Researcher: An isoleucine on a strand of the target sits at the heart of this site, covered by hydrophobic side chains of a nanobody. The target is a WYL domain-containing protein from Bacillaceae, possibly just one domain of it.

Target: MPFLFDASQNDGVILEIIYEAKGGVLSQRRIRIKSYNDKHFIAFCLERKQTRMFRIDRLLSIAPIKHAK

Starting nanobody: QVQLVESGGGLVQAGGSLRLSCAASGRTFSIIIMGWFRQAPGKEREIVGAIDVRSGKAYYADSVRGRVTISRDYAQNTVYLQMNSLKPEDTAVYYCAAAELLSSGGGGRLVRFAYWGQGTQVTVSS

Co-folded model of the target and the binder:
């Protein structure tokens, strides 16, 4: 279920994802969710400082990153 | 209840090769992905690659693509990381991790890396 997506979109929770790009190449990114539907999500990538679209079926793993405190 | 033990780390010259092993024990039937991660001093832990333990399909991070190979034995209780053309920037503690299907994940293939080994040090000298 998309509760992590909602937490990121609504409350700014930073997510760490491992994503399978074309050709089986893995990327590990820190993101904030801008929007999503049943097939895609749009997220701001913290390292690249860019927004891009991702396929949900290419997501290998996802976890929240807790703020330092 | 899965235990993972890495081995094979050590000191190697730049340009050399090293093979790491990760032995899994315990209730491993729930494990669908095995991963290799590394953490260099002062840096965040990063994925190196992963393998689907049923199909044997392997996936690699861009930073190591073409230089590493992940394989498994036929019993699927041990996975290997073969590293070639090693560079000083590959110096890190390497961790094996095992992943289970995330029960709340979309698409049916989303995993959580739930079990981690203690790590094995790899040092690449110039």
């Amino acid at each position: 279920m998309p509760f992590l997506f909602d937490a990121s979109q609504n409350d700014g929770v930073i997510l760490e994802i491992i994503y399978e790009a074309k050709g089986g190449v893995l990327s590990q990114r820190r993101i904030r969710i801008k929007s999503y539907n049943d097939k895609h999500f749009i997220a701001f990538c913290l390292e690249r400082k860019q927004t891009r679209m991702f396929r949900i079926d290419r997501l290998l793993s996802i976890a929240p990153i807790k703020h330092a405190k | 209840q899965v235990q993972l033990v890495e081995s094979g780390g050590g000191l190697v010259q730049a340009g050399g090769s090293l093979r790491l092993s990760c032995a899994a024990s315990g209730r491993t039937f729930s494990i669908i992905i095995m991963g290799w991660f590394r953490q260099a001093p002062g840096k965040e832990r990063e994925i190196v690659g992963a393998i689907d333990v049923r199909s044997g399909k392997a996936y690699y991070a861009d930073s190591v693509r073409g230089r590493v190979t992940i394989s498994r034995d036929y019993a699927q209780n041990t996975v290997y990381l073969q590293m070639n053309s090693l560079k000083p920037e590959d110096t890190a503690v390497y961790y094996c991790a095992a992943a289970e299907l995330l029960s709340s994940g979309g698409g049916g293939r989303l995993v959580r890396f739930a079990y981690w080994g203690q790590g094995t040090q790899v040092t690449v000298s110039s």

Numbering is sequential along each chain, with no antibody scheme. How is that isoleucine, I18, covered?

Modeller: By the binder's framework F37 and I47 and its CDR3 residue F113. The binder's Y60 and V111 also make backbone hydrogen bonds with target L26 and L60, respectively. Every structure and effect here comes from a computed model of the complex, not from measurement.

Researcher: Is the F113L mutant a poorer binder than the starting design, our incumbent?

Modeller: Yes, it is predicted to be far poorer. The phenylalanine rests on target I18 and S61, whereas with leucine no reliable complex emerges. Leucine is also hydrophobic, but may lack the reach and flat face to cover these strand residues.

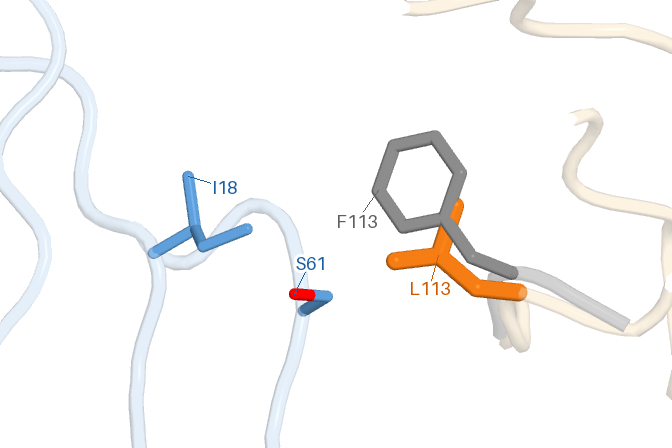
F113L on the earlier pose beside target I18 and S61, with the old side chain gray, the new one orange and the target's residues blue. Throughout, dashed lines are the polar contacts of just the one model drawn; only those that persist from model to model count as bonds in the text.

Researcher: Does Y59P, in CDR2, bind less well than the incumbent?

Modeller: No, it is predicted to bind better, and becomes the incumbent. Tyrosine and proline both lie against target E20, G24 and L26, so the contacts don't explain the gain. Proline restricts the backbone, which might steady the neighbouring binder Y60 for its hydrogen bonding.

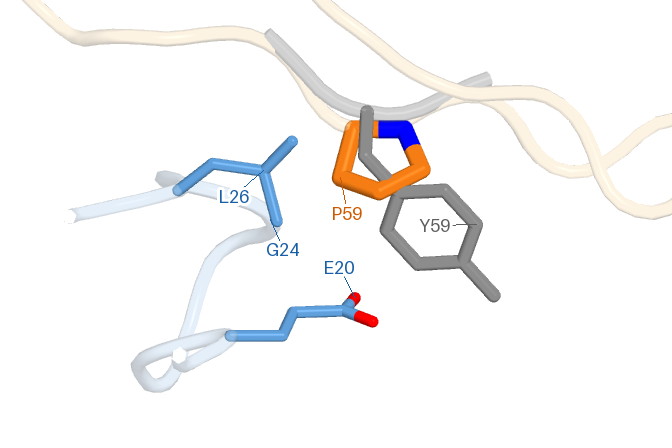
Y59P with target E20, G24 and L26.

Researcher: With V111I in CDR3, does the binder still hold on as well?

Modeller: No, its modelled hold is much weaker. Isoleucine still touches target L60, but the backbone hydrogen bond moves from L60 to I62, and binder L110 loses contact with target L59, S61 and I62. The extra carbon seems to disturb how CDR3 lies along this strand.

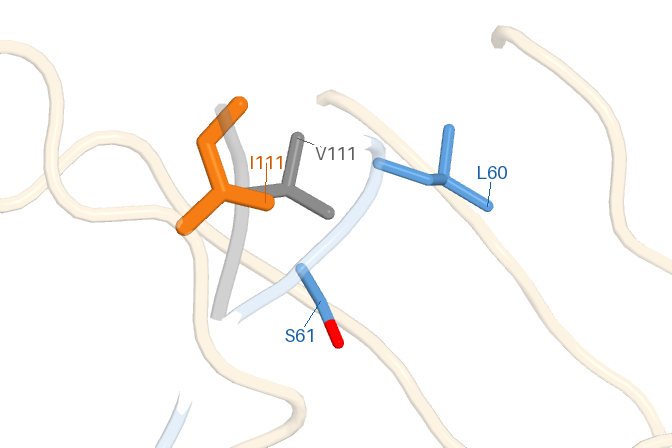
V111I with target L60 and S61.

Researcher: Would G107H, also in CDR3, give a firmer grip?

Modeller: No, the predicted grip is about the same, so glycine stays. It only grazes target D57, while histidine leans on I56 and hydrogen-bonds to the backbone of D38. New contacts need not bring a net gain.

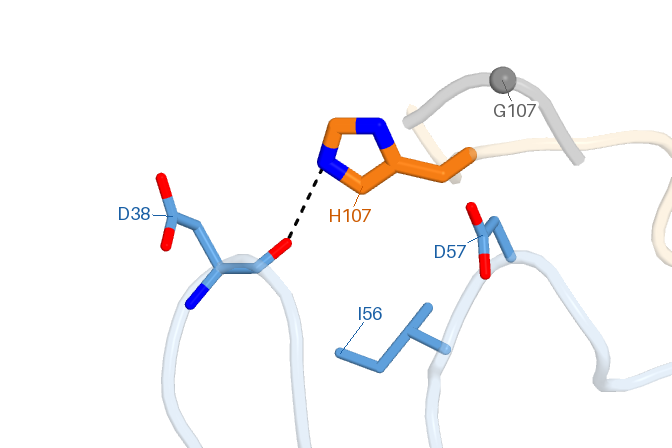
G107H with target D38, I56 and D57, the old binder laid onto the new pose.

Researcher: Is P59F a poorer binder?

Modeller: Yes, far poorer in the prediction. Proline's packing against target E20, G24 and L26 gives way to an uncertain placement of the binder. Since tyrosine fits here in the starting design, bulk alone is an unlikely explanation.

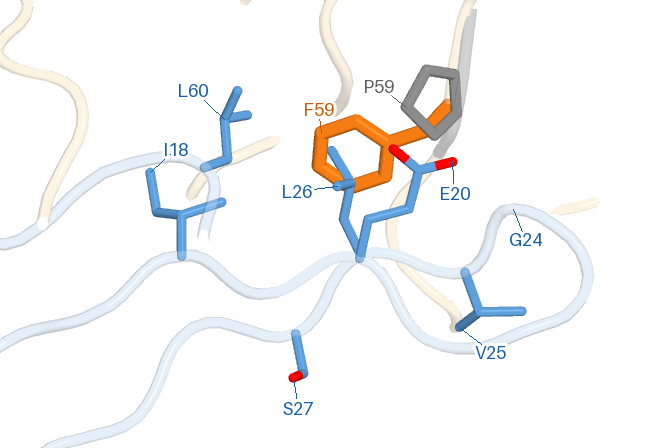
P59F on the earlier pose, near target E20, G24, V25 and L26.

Researcher: Does F113I bind less well?

Modeller: Yes, it is expected to bind much less well. In this incumbent the phenylalanine contacts target S61, and isoleucine leaves no dependable pose. As with leucine, an aliphatic chain appears a poor substitute for the ring.

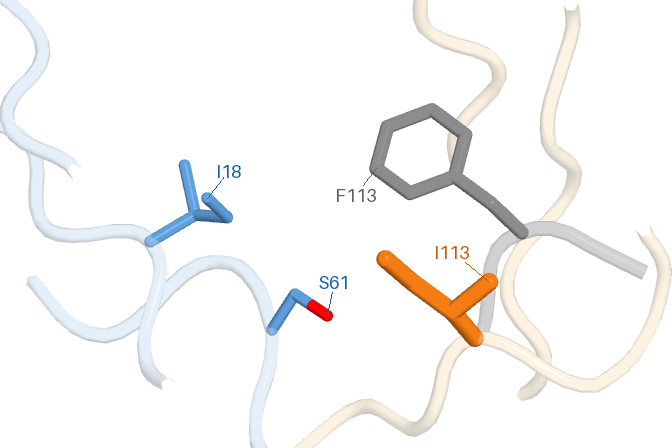
F113I with target I18 and S61.

Researcher: Does F113W hold on as well as before?

Modeller: Yes, and even better by prediction, so it is the new incumbent. Tryptophan keeps the contact with target S61, reaches I18 and adds a hydrogen bond to S61. Its broad ring and NH donor plausibly suit a hydrophobic residue lying beside a polar one.

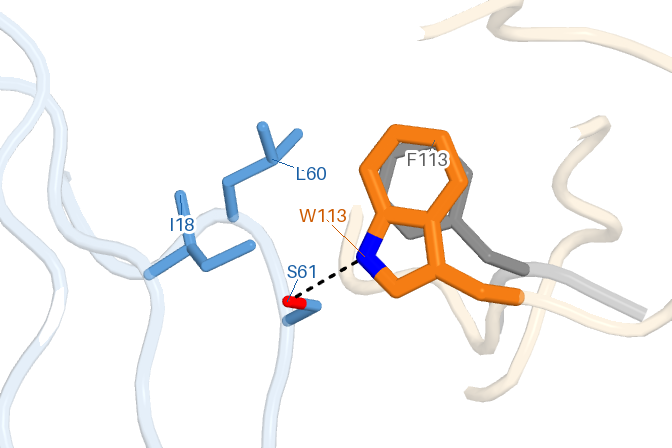
F113W with target I18, L60 and S61.

Researcher: Would P59D make the hold firmer?

Modeller: No, the computed hold is far weaker. Where proline meets target E20, G24 and L26, aspartate yields no trustworthy arrangement. A negative charge near E20 and the nonpolar L26 is probably unwelcome.

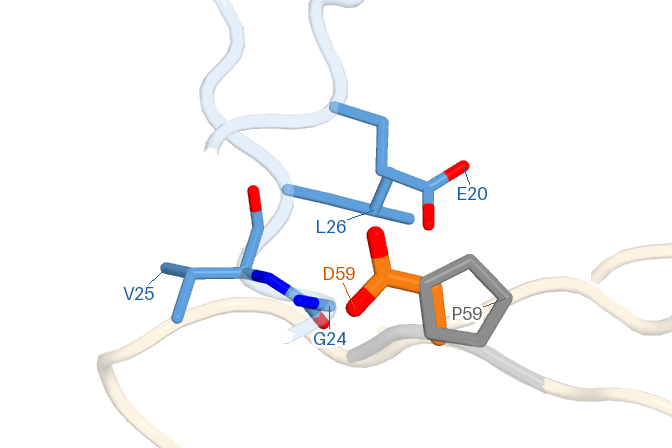
P59D on the earlier pose, with target E20, G24, V25 and L26.

Researcher: Is G107H a poorer binder now that W113 is present?

Modeller: No, it is predicted to be equivalent, and is not kept. Histidine again trades glycine's faint contact with target D57 for packing against I56, this time without the hydrogen bond to D38.

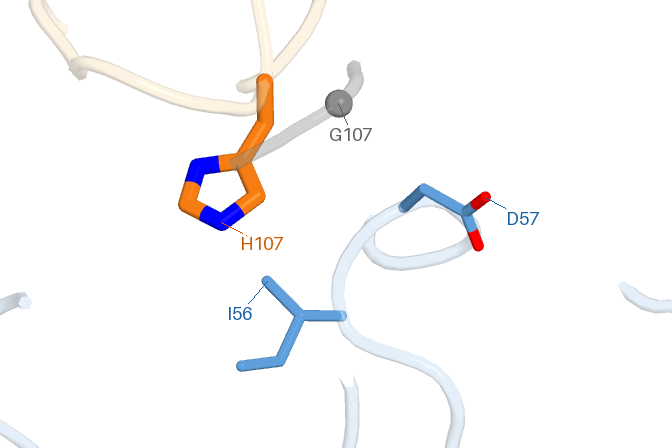
G107H with target I56 and D57, the old binder laid onto the new pose.

Researcher: Does the neighbouring replacement, G106V, bind less well?

Modeller: No, just as well in the model, and the incumbent stands. Glycine brushes target I56 and D57. Valine instead meets target M1, and binder S104 gains a backbone hydrogen bond with that residue. A chain end is often mobile, so holding it may be worth little.

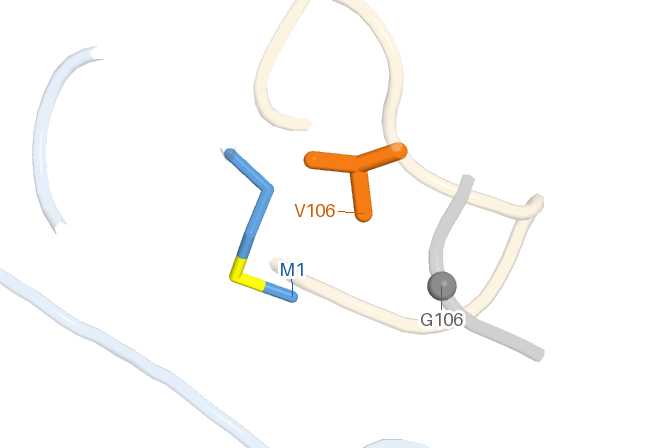
G106V with target M1, the old binder laid onto the new pose.

Researcher: With W113 in place, does P59F still hold on as well as the incumbent?

Modeller: No, it is predicted to hold on far less well. Phenylalanine now touches target E20, G24 and L26, just as proline does, but binder K57 loses its salt bridge to E20. That loss may contribute, and it shows how a replacement can keep its own partners while costing a neighbour's.

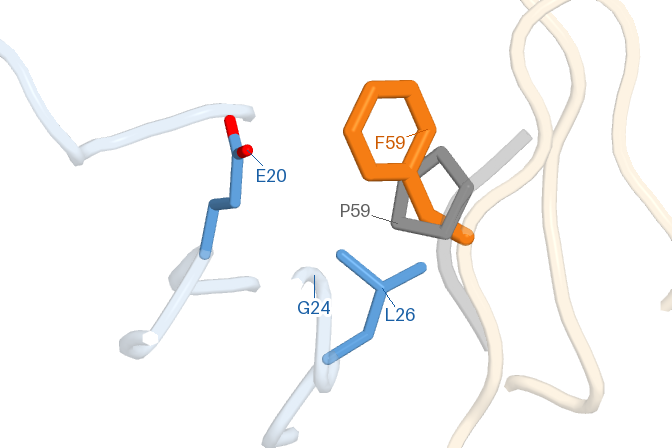
P59F with target E20, G24 and L26.

Researcher: Would G106S hold the target more firmly?

Modeller: No, about as firmly by prediction, so glycine remains. Serine skims target D38 and I56, where glycine skims I56 and D57. Neither really engages the surface.

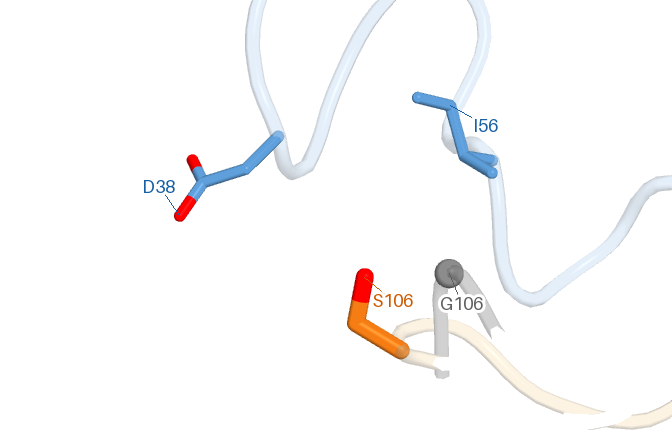
G106S with target D38 and I56.

Researcher: Is L110T, in CDR3, a poorer binder?

Modeller: No, it is a better predicted binder and takes over as incumbent. Threonine keeps leucine's contacts with target M1, L59, S61 and I62, gives up L60, and hydrogen-bonds to the backbone of target L59. Binder V111 stops packing against target L60 but gains a backbone hydrogen bond with I62, while binder L102 and S104 engage M1. A shorter, beta-branched side chain may let CDR3 settle along the strand.

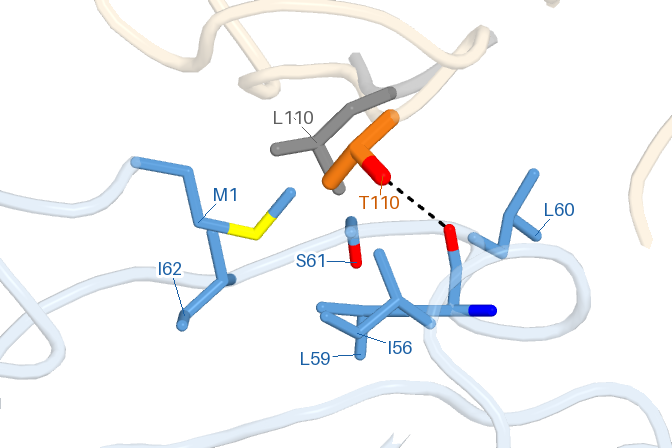
L110T with target M1, I56, L59, L60, S61 and I62.

Researcher: Does P59N bind less well?

Modeller: Yes, the prediction is much worse, and the binder shifts. Asparagine leaves proline's partners, target E20, G24 and L26, and hydrogen-bonds to the backbone of target L59. The binder loses K57's salt bridge to E20, Y60's backbone bond to G24 and L102's contact with M1. Even an uncharged polar group seems a poor fit.

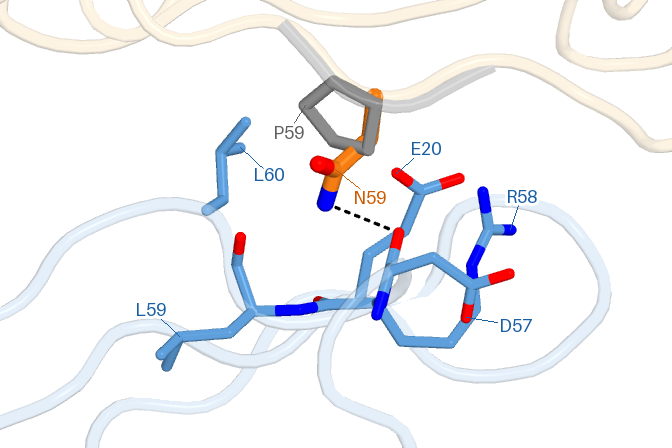
P59N with target E20, D57, R58, L59 and L60, the old binder laid onto the new pose.

Researcher: Does W113A still hold on as well?

Modeller: No, it is expected to hold on far less well, with no convincing pose. A methyl group presumably cannot replace tryptophan's cover over target I18 and S61, and it offers no hydrogen bond to S61.

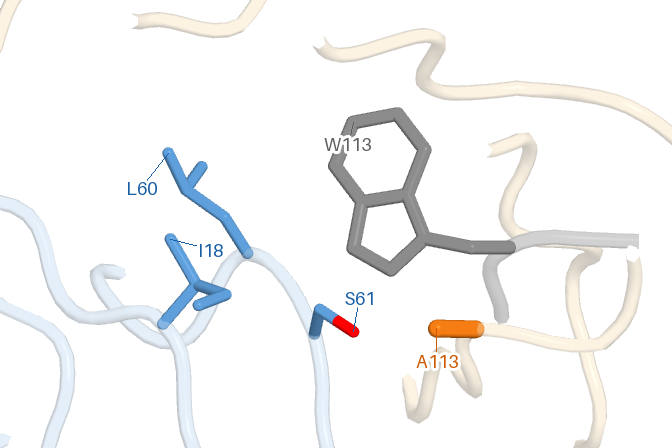
W113A with target I18, L60 and S61.

Researcher: Would P59I give a firmer grip?

Modeller: No, a far weaker one in the model. The binder sits differently, with isoleucine against target E20, R58 and L60 and away from proline's G24 and L26. Being nonpolar is apparently not enough here.

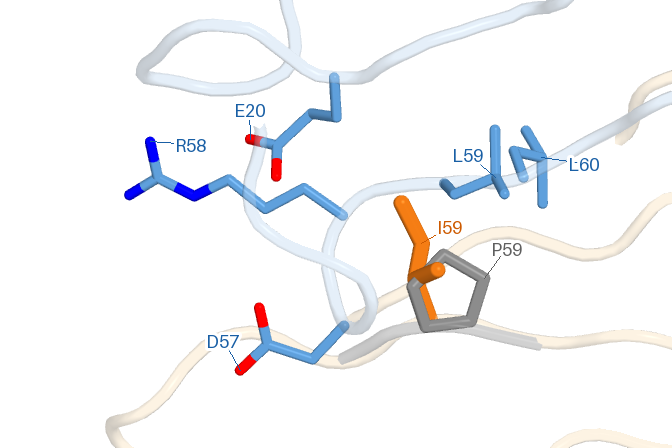
P59I with target E20, D57, R58, L59 and L60, the old binder laid onto the new pose.

Researcher: Is T110V a poorer binder?

Modeller: No, it is predicted to be equivalent, and threonine stays. Valine touches the same target residues, M1, L59, S61 and I62, but lacks the hydrogen bond to L59, and binder L102 and S104 let go of M1. Threonine's advantage over leucine therefore probably owes more to shape than to its hydroxyl.

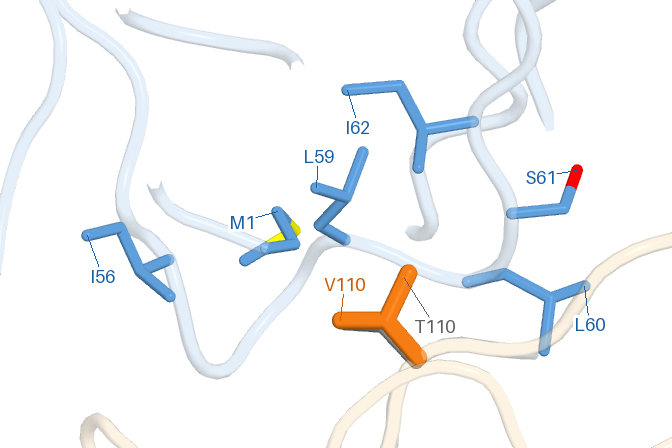
T110V with target M1, I56, L59, L60, S61 and I62.

Researcher: Which design is best overall?

Modeller: The one carrying Y59P, L110T and F113W. It has a confidently modelled interface and is predicted to bind far better than the start.

Final nanobody: QVQLVESGGGLVQAGGSLRLSCAASGRTFSIIIMGWFRQAPGKEREIVGAIDVRSGKAPYADSVRGRVTISRDYAQNTVYLQMNSLKPEDTAVYYCAAAELLSSGGGGRTVRWAYWGQGTQVTVSS

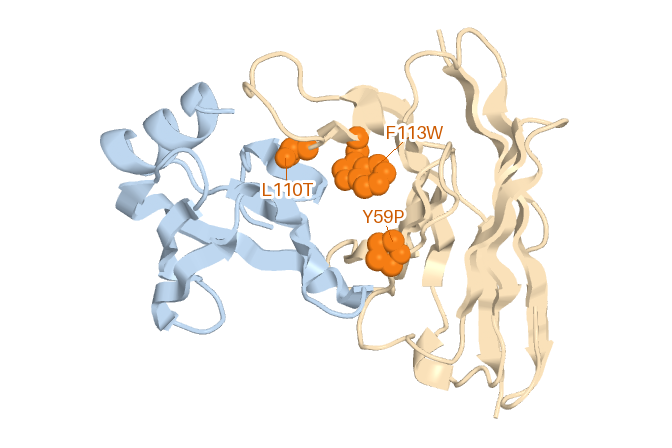
The whole final complex, target pale blue and binder pale orange, with side chains that differ from the start as orange spheres.

Researcher: What does this target want from a binder?

Modeller: The predictions favor backbone pairing in two places, from binder Y60 to target G24 and L26, and from binder V111 to target L60 and I62. Binder F37 and I47 cover I18, and K57 pairs with E20, though none of these is varied here.

At binder 113 they favor a large aromatic over target I18 and S61, ideally tryptophan, and disfavor leucine, isoleucine and alanine. At binder 59 they favor proline, with tyrosine behind it and phenylalanine, isoleucine, aspartate and asparagine to be avoided. Position 110 suits a small beta-branched residue, threonine or valine, and 111 suits valine over isoleucine. The replacements at 106 and 107 are tolerated but bring no predicted gain.